# Nanobody substitutions against a putative glutathione S-transferase

## Sequences

The target is a protein described as related to putative glutathione S-transferase, from Mycosphaerellaceae; the sequence may be one domain of it. The binder is a nanobody of 119 residues. No laboratory binding data stand behind this page: the structures and the outcomes alike are computed.

Target: MSGQAILYDLSHKGPEPNTCWSPNVWKTRLILNYKKIPYTSQFIDHPNIASTLSSLNITPNPSPPPGSSPAPKPSPYTLPAIKLPNGTSLQDSAAIAPKLEETCPEPSLHLETGLHEQVGKLIGGIAMPMLKVIYPAIARNIIKEEYLDSWLAGKEPKLGMSMQEFEASGGESAWKAAEPGFVALKEFLASNKKDKGPFILGSQVCYGDFIIAALLESVRIIGDGLFERFVGYDEQLRELHEACGEWFVDNK

Starting binder: QVQLQESGGGLVQAGGSLRLSCAASGITSGSYVMAWYRQTPGKQRERIAIILTSGYTDYVDSVKGRFTISRDDAKNTMYLQMNSLIPEDTAVYYCNLYRRGKISYETFWGRGTQVTVSS

Numbering is sequential along each chain shown, not an antibody scheme.

## The site

The modelled site is mostly helical and rich in acid. Target residues E235, E239, E242 and E246 lie along one helical stretch, with A243, G245, F248 and V249 offering small or greasy surface between and beyond them. E217, R220 and I221 come from another part of the helical surface. Loops complete the site: H12 to T19 on one side, D195 to S203 on another, and N251 and K252 near the chain's end.

In the starting design, CDR1 contributed V33, which packed on E242. In CDR2, T53 and S54 hydrogen-bonded to E242 and E239, while Y56 lay against K196, G197 and P198. The framework residue R47 formed a salt bridge with E246. CDR3 did much of the remaining work, with Y98 near G245, R100 and G101 at R220, I103 on P15, S104 at E16 and N251, and Y105 among H241, G245, F248 and V249.

Each trial below was made on the baseline, meaning the best design so far.

## Trial 1: V33I

V33 sat in CDR1 and packed on the target's E242. The substitution added one carbon to a side chain that stayed greasy.

In terms of binding, V33I was predicted to be a step backward from the baseline, which stayed as it was. The model did not settle on a reliable placement for I33, so the contacts do not explain the result. The extra bulk may have fitted poorly beside E242.

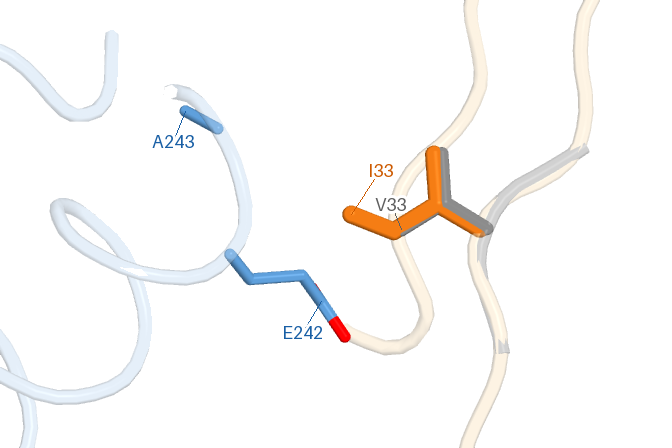
V33I laid onto the earlier design's pose, with the old side chain gray, the new one orange and the target's E242 and A243 blue. Here and below, any dashes link polar atoms that lie close in one sampled model; only those that persist from model to model count as bonds in the text.

## Trial 2: T53Y + S54N

Both positions were in CDR2. T53 hydrogen-bonded to the target's E242 through its backbone and its side chain, and S54 hydrogen-bonded to E239.

Here is what the pair was predicted to do to this binder: it lowered affinity, and the baseline was kept. Neither new residue was placed with confidence, so the loss cannot be traced to particular contacts or divided between the two. One possibility is that larger side chains disturbed two small hydroxyl residues already serving the glutamates.

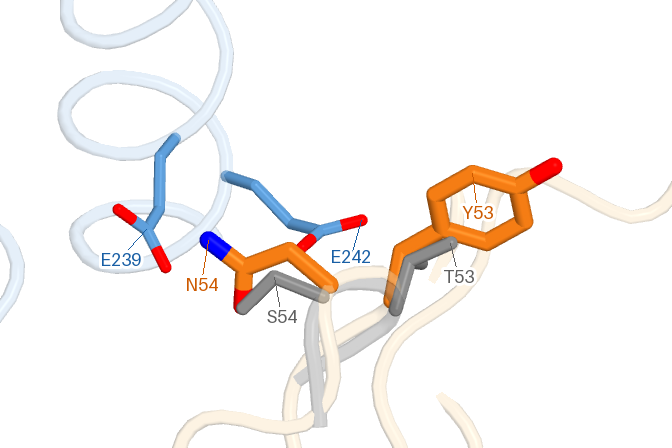
T53Y and S54N laid onto the earlier design's pose, near the target's E239 and E242.

## Trial 3: T53Q + Y56W

T53 again gave up its place at E242. Y56, also in CDR2, packed on the target's K196, G197 and P198 and hydrogen-bonded to S203.

With T53Q + Y56W on board, the binder's engagement with the target was predicted to be impaired. The baseline did not change. The modelled positions of Q53 and W56 were too uncertain to read contacts from. Tryptophan keeps an aromatic ring but lacks tyrosine's hydroxyl, which may have mattered at S203; the trial does not separate that from the change at 53.

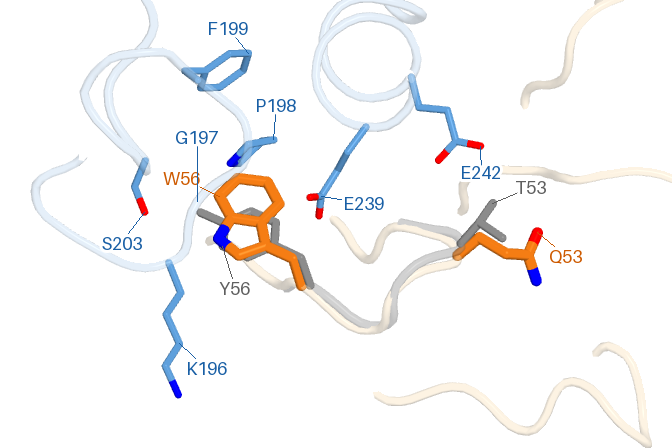
T53Q and Y56W beside the target's K196, G197, P198, F199, S203, E239 and E242.

## Trial 4: T53R + G101S

This trial paired T53, at E242, with G101 in CDR3, whose backbone hydrogen-bonded to the target's R220.

Versus the baseline, the T53R + G101S variant was predicted to be the weaker binder, so neither substitution was carried forward. A positive charge facing E242 might look attractive, yet no dependable pose emerged for R53 or S101. The result is therefore unexplained, and the fault could lie with either residue or both.

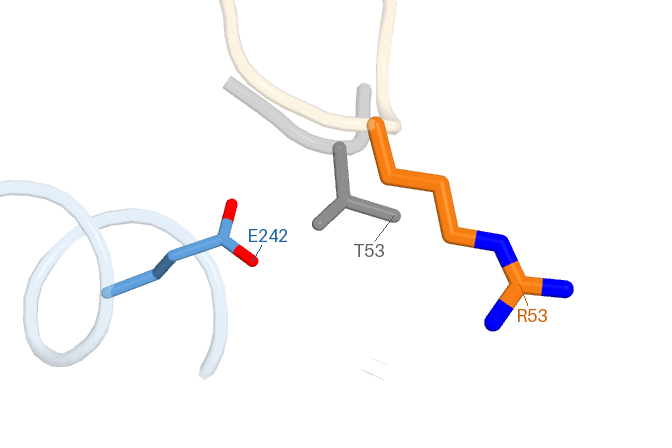
T53R laid onto the earlier design's pose, near the target's E242.

## Trial 5: S104P

S104, in CDR3, hydrogen-bonded to the target's E16 and N251.

The complex formed by the target and the binder bearing S104P was predicted to be looser than with the baseline, which remained in place. P104 had no trustworthy modelled position. Still, proline has no hydroxyl and cannot replace serine's side-chain hydrogen bonds, a likely part of the loss.

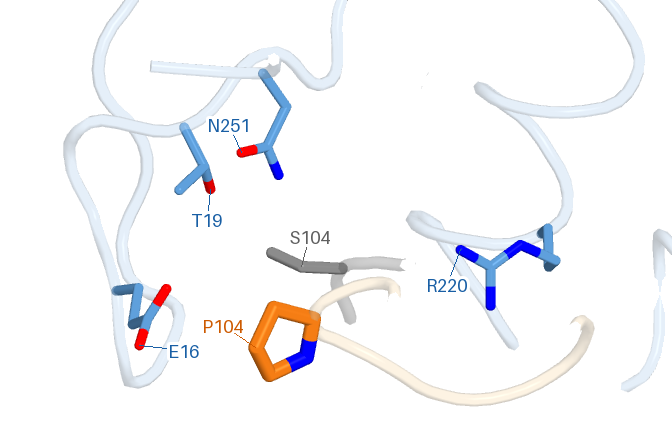
S104P near the target's E16, T19, R220 and N251.

## Trial 6: Y56S + D58H

Y56 was the CDR2 tyrosine resting on K196, G197 and P198, with a hydrogen bond to S203. D58, close by in CDR2, made only slight contact with S203.

In terms of binding, Y56S + D58H was predicted to be a large improvement over the baseline, and both substitutions were carried forward. S56 now hydrogen-bonded to the target's E239, while H58 took over the packing on G197 and P198. Elsewhere, the binder's Y37 packed on E246, Q44 packed on K36, and R47 reached the backbone of A243. L52 lost its packing on P198 and A243, and Y98 no longer packed on E246. A plausible reason is that histidine's ring suits the glycine–proline surface better than an acid does, but the two substitutions were not tested apart.

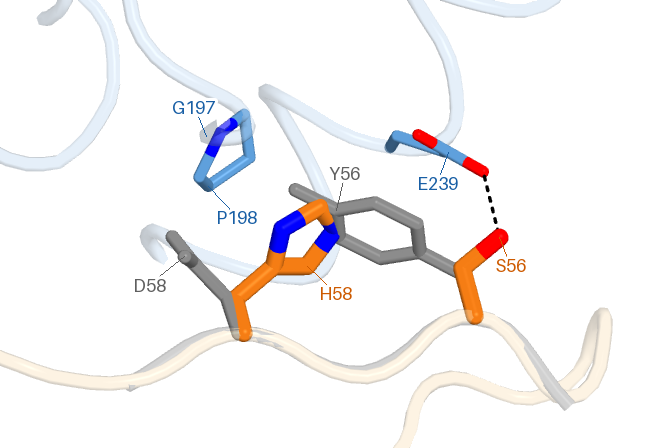
Y56S and D58H, with the old binder laid onto the new pose, beside the target's G197, P198 and E239.

## Trial 7: Y98L

Y98, in CDR3, hydrogen-bonded to the backbone of the target's E242 and packed on G245.

Here is what Y98L was predicted to do to this binder: it raised affinity, and L98 joined the baseline. The hydrogen bond disappeared, but the packing on G245 remained. The gain suggests that a compact, greasy side chain suits this spot better than a polar aromatic one.

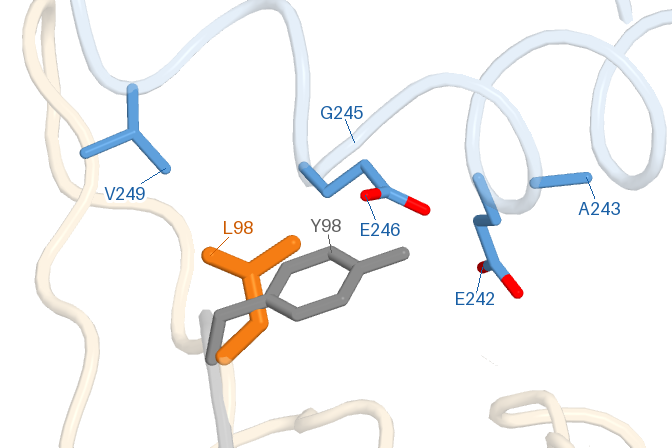
Y98L near the target's E242, A243, G245, E246 and V249.

## Trial 8: T57R

T57, in CDR2, hydrogen-bonded to the target's K196 through its backbone.

With T57R in the binder, its engagement with the target was predicted to be preserved at about the same level, and the baseline kept T57. R57 made no lasting contact. Arginine and K196 are both positively charged, so the longer side chain probably had little to gain there.

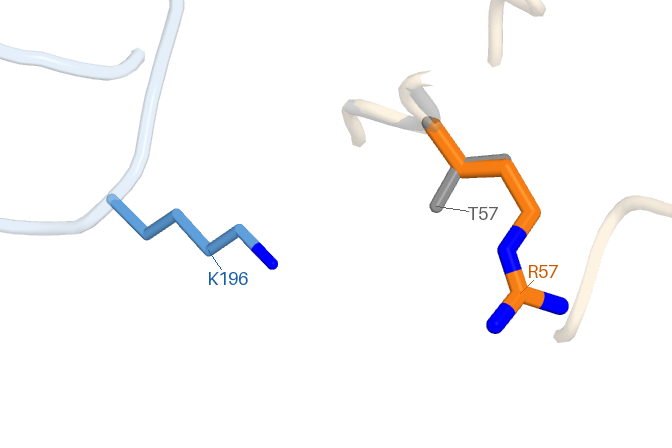
T57R near the target's K196.

## Trial 9: S56R + G101S + Y105F

S56 hydrogen-bonded to the target's E239, and G101 to R220 through its backbone. Y105, in CDR3, hydrogen-bonded to E217, R220 and H241 and packed on E217, R220, F248 and V249.

Versus the baseline, the S56R + G101S + Y105F variant was predicted to be the weaker binder, and the baseline stood. R56 gained a salt bridge with E239, and S101 kept its backbone bond. F105 packed on H241, G245, F248 and V249 but lost all its hydrogen bonds. Y37, L52 and T57 also lost contacts, while H58 and I103 each gained a hydrogen bond. The missing hydroxyl at 105 is a likely contributor, though the trial does not isolate it.

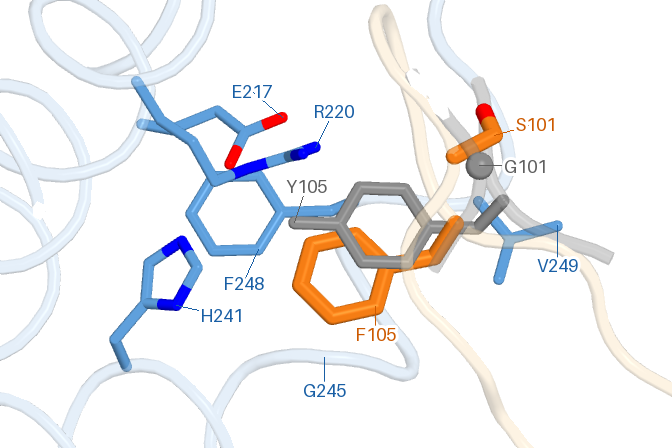
G101S and Y105F beside the target's E217, R220, H241, G245, F248 and V249.

## Trial 10: Y105R

This substitution addressed Y105 alone, with its hydrogen bonds to E217, R220 and H241 and its packing against the helices.

The complex formed by the target and the binder bearing Y105R was predicted to be far looser than with the baseline, which kept Y105. R105 packed only on F248. K102 lost its backbone bond to R220, S104 its bond to N251, and T107 its packing on V249. The probable cause is the loss of an aromatic ring, together with a new positive charge near R220.

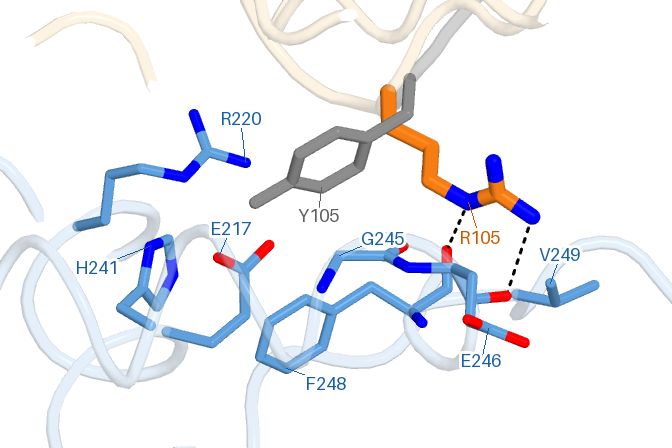
Y105R near the target's E217, R220, H241, G245, E246, F248 and V249.

## Trial 11: R100P + Y105W + T107N

All three positions were in CDR3. R100 packed on the target's R220 despite their like charges, Y105 held its polar and packing contacts, and T107 packed on V249.

In terms of binding, R100P + Y105W + T107N was predicted to be an improvement over the baseline, and all three were carried forward. P100 still packed on R220. W105 hydrogen-bonded to E217 and packed on E217, H241, G245 and F248, while N107 stayed on V249. D61 lost a hydrogen bond to S203. Relief of the charge clash at R220 and tryptophan's broad ring may both have helped, but their shares are unknown.

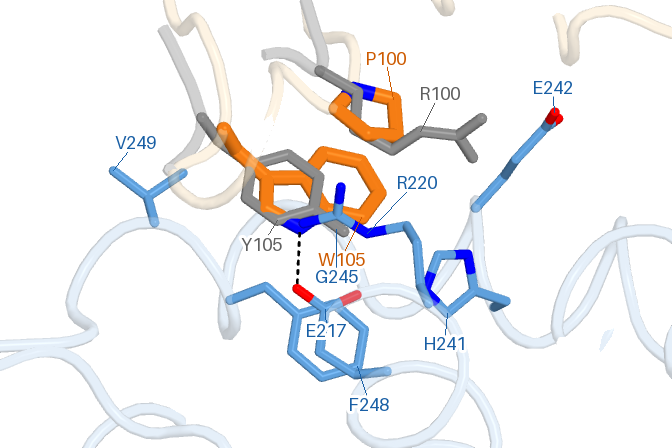
R100P and Y105W among the target's E217, R220, H241, E242, G245, F248 and V249.

## Trial 12: S56A + T57N + I103V

S56 was only marginally in contact with the target's E239, and T57 bonded to K196 through its backbone. I103, in CDR3, packed on P15, E16 and I221, with a backbone hydrogen bond to R220.

Here is what the trio was predicted to do to this binder: it kept affinity about unchanged, and the baseline stayed. A56 remained marginal, N57 kept the backbone bond, and V103 lost only P15. Such small changes in contact fit the flat result.

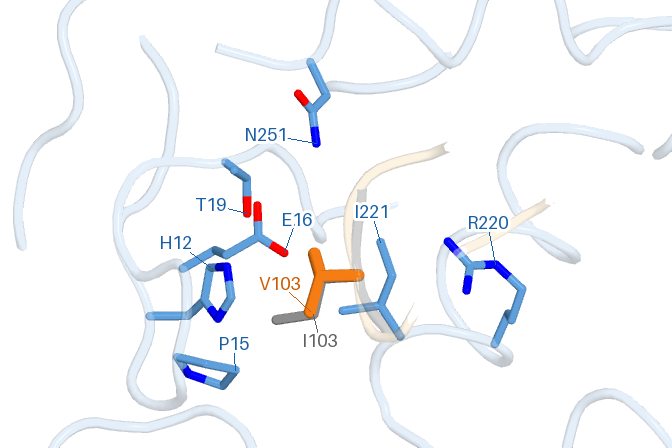
I103V near the target's H12, P15, E16, T19, R220, I221 and N251.

## Trial 13: I103V

Here I103, packed on P15, E16 and I221, was shortened by itself.

With I103V alone, the binder's engagement with the target was predicted to be more or less preserved, and I103 stayed in the baseline. V103 gave up P15 but kept E16, I221 and the backbone bond to R220. Valine is also greasy, which probably explains the small effect.

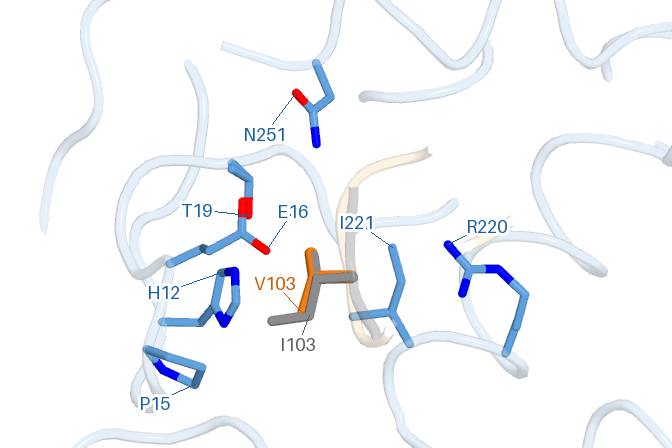
I103V on its own, near the target's H12, P15, E16, T19, R220, I221 and N251.

## Trial 14: S56N

S56 made only marginal contact with the target's E239.

Versus the baseline, the S56N variant was predicted to be about an equally good binder, and S56 was retained. N56 gained a hydrogen bond to E239, yet that brought no clear benefit, perhaps because the position counts for little.

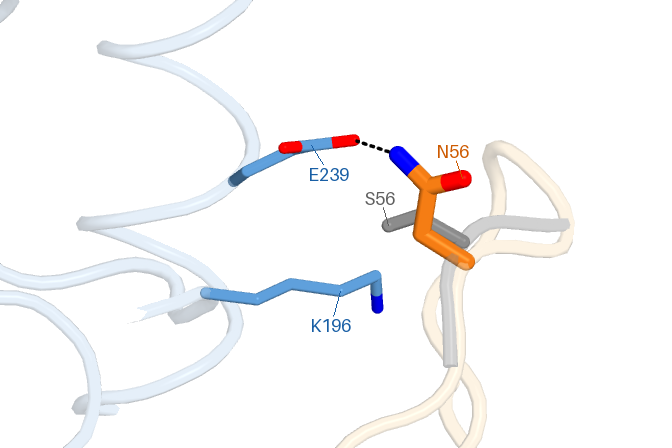
S56N near the target's K196 and E239.

## Trial 15: I103S

I103 was exchanged for a small polar residue, putting its packing on P15, E16 and I221 at stake.

The complex formed by the target and the binder bearing I103S was predicted to be about as tight as with the baseline, which was unchanged. S103 kept the backbone bond to R220 but none of the packing, and K102 lost its own backbone bond there. The greasy contact seems to have contributed little.

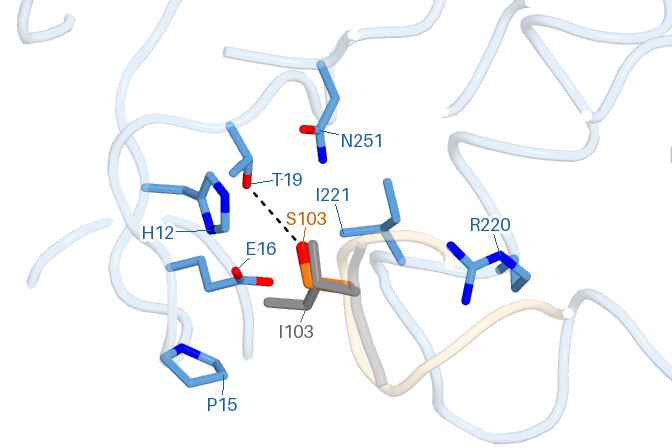
I103S near the target's H12, P15, E16, T19, R220, I221 and N251.

## Trial 16: I103G

This substitution removed the I103 side chain altogether.

In terms of binding, I103G was predicted to be neither a clear gain nor a clear loss relative to the baseline, which kept I103. G103 retained the backbone bond to R220, while the packing and K102's backbone bond were lost. The backbone contact may be what matters most at 103.

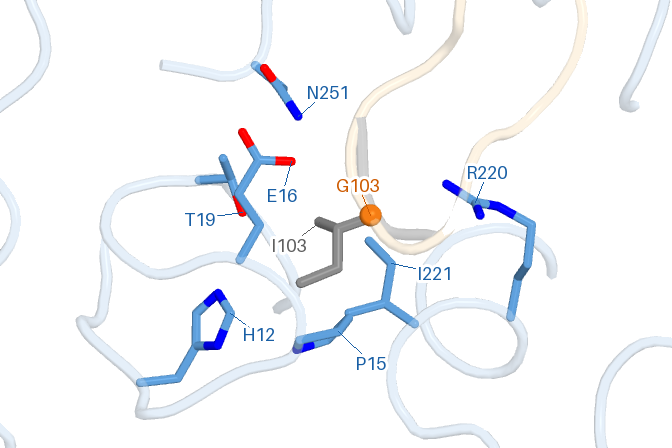
I103G near the target's H12, P15, E16, T19, R220, I221 and N251.

## Final design

The best design overall was the one from trial 11, carrying Y56S + D58H + Y98L + R100P + Y105W + T107N. It was predicted to bind far better than the starting design.

Final binder: QVQLQESGGGLVQAGGSLRLSCAASGITSGSYVMAWYRQTPGKQRERIAIILTSGSTHYVDSVKGRFTISRDDAKNTMYLQMNSLIPEDTAVYYCNLLRPGKISWENFWGRGTQVTVSS

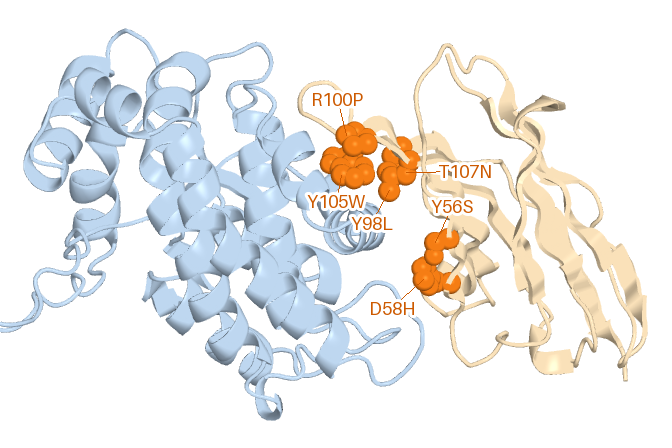
The whole final complex, with the target pale blue, the binder pale orange and the side chains that differ from the start shown as orange spheres.

## What this target wants from a binder

The predictions favor a large aromatic residue with some polar character at 105, among E217, H241, G245 and F248. Tyrosine served and tryptophan was in the best design; arginine alone was strongly unfavorable, and phenylalanine appeared only in a losing combination. At 98, they favor leucine over tyrosine against G245.

Near R220, an uncharged residue at 100 looks sensible, though R100P was never tested alone. Histidine at 58 against G197 and P198 is likewise promising, but it came together with Y56S.

Along the acidic helix, small residues at 53 and 54 are the safer choice: every replacement tried there lost, though always in pairs. V33 and S104 are also best left alone, since V33I and S104P each lost by itself. G101S occurred only in losing combinations, so its own effect is open. R47 and K64 made salt bridges with E246 and D195 in the final model, which suits the target's acids, but neither was varied.

Positions 56, 57 and 103 appear forgiving. Serine and asparagine were about equal at 56, arginine brought nothing at 57, and valine, serine and glycine all matched isoleucine at 103. The predictions therefore advise against counting on an added contact at these edges, and against placing positive charge beside R220 or K196.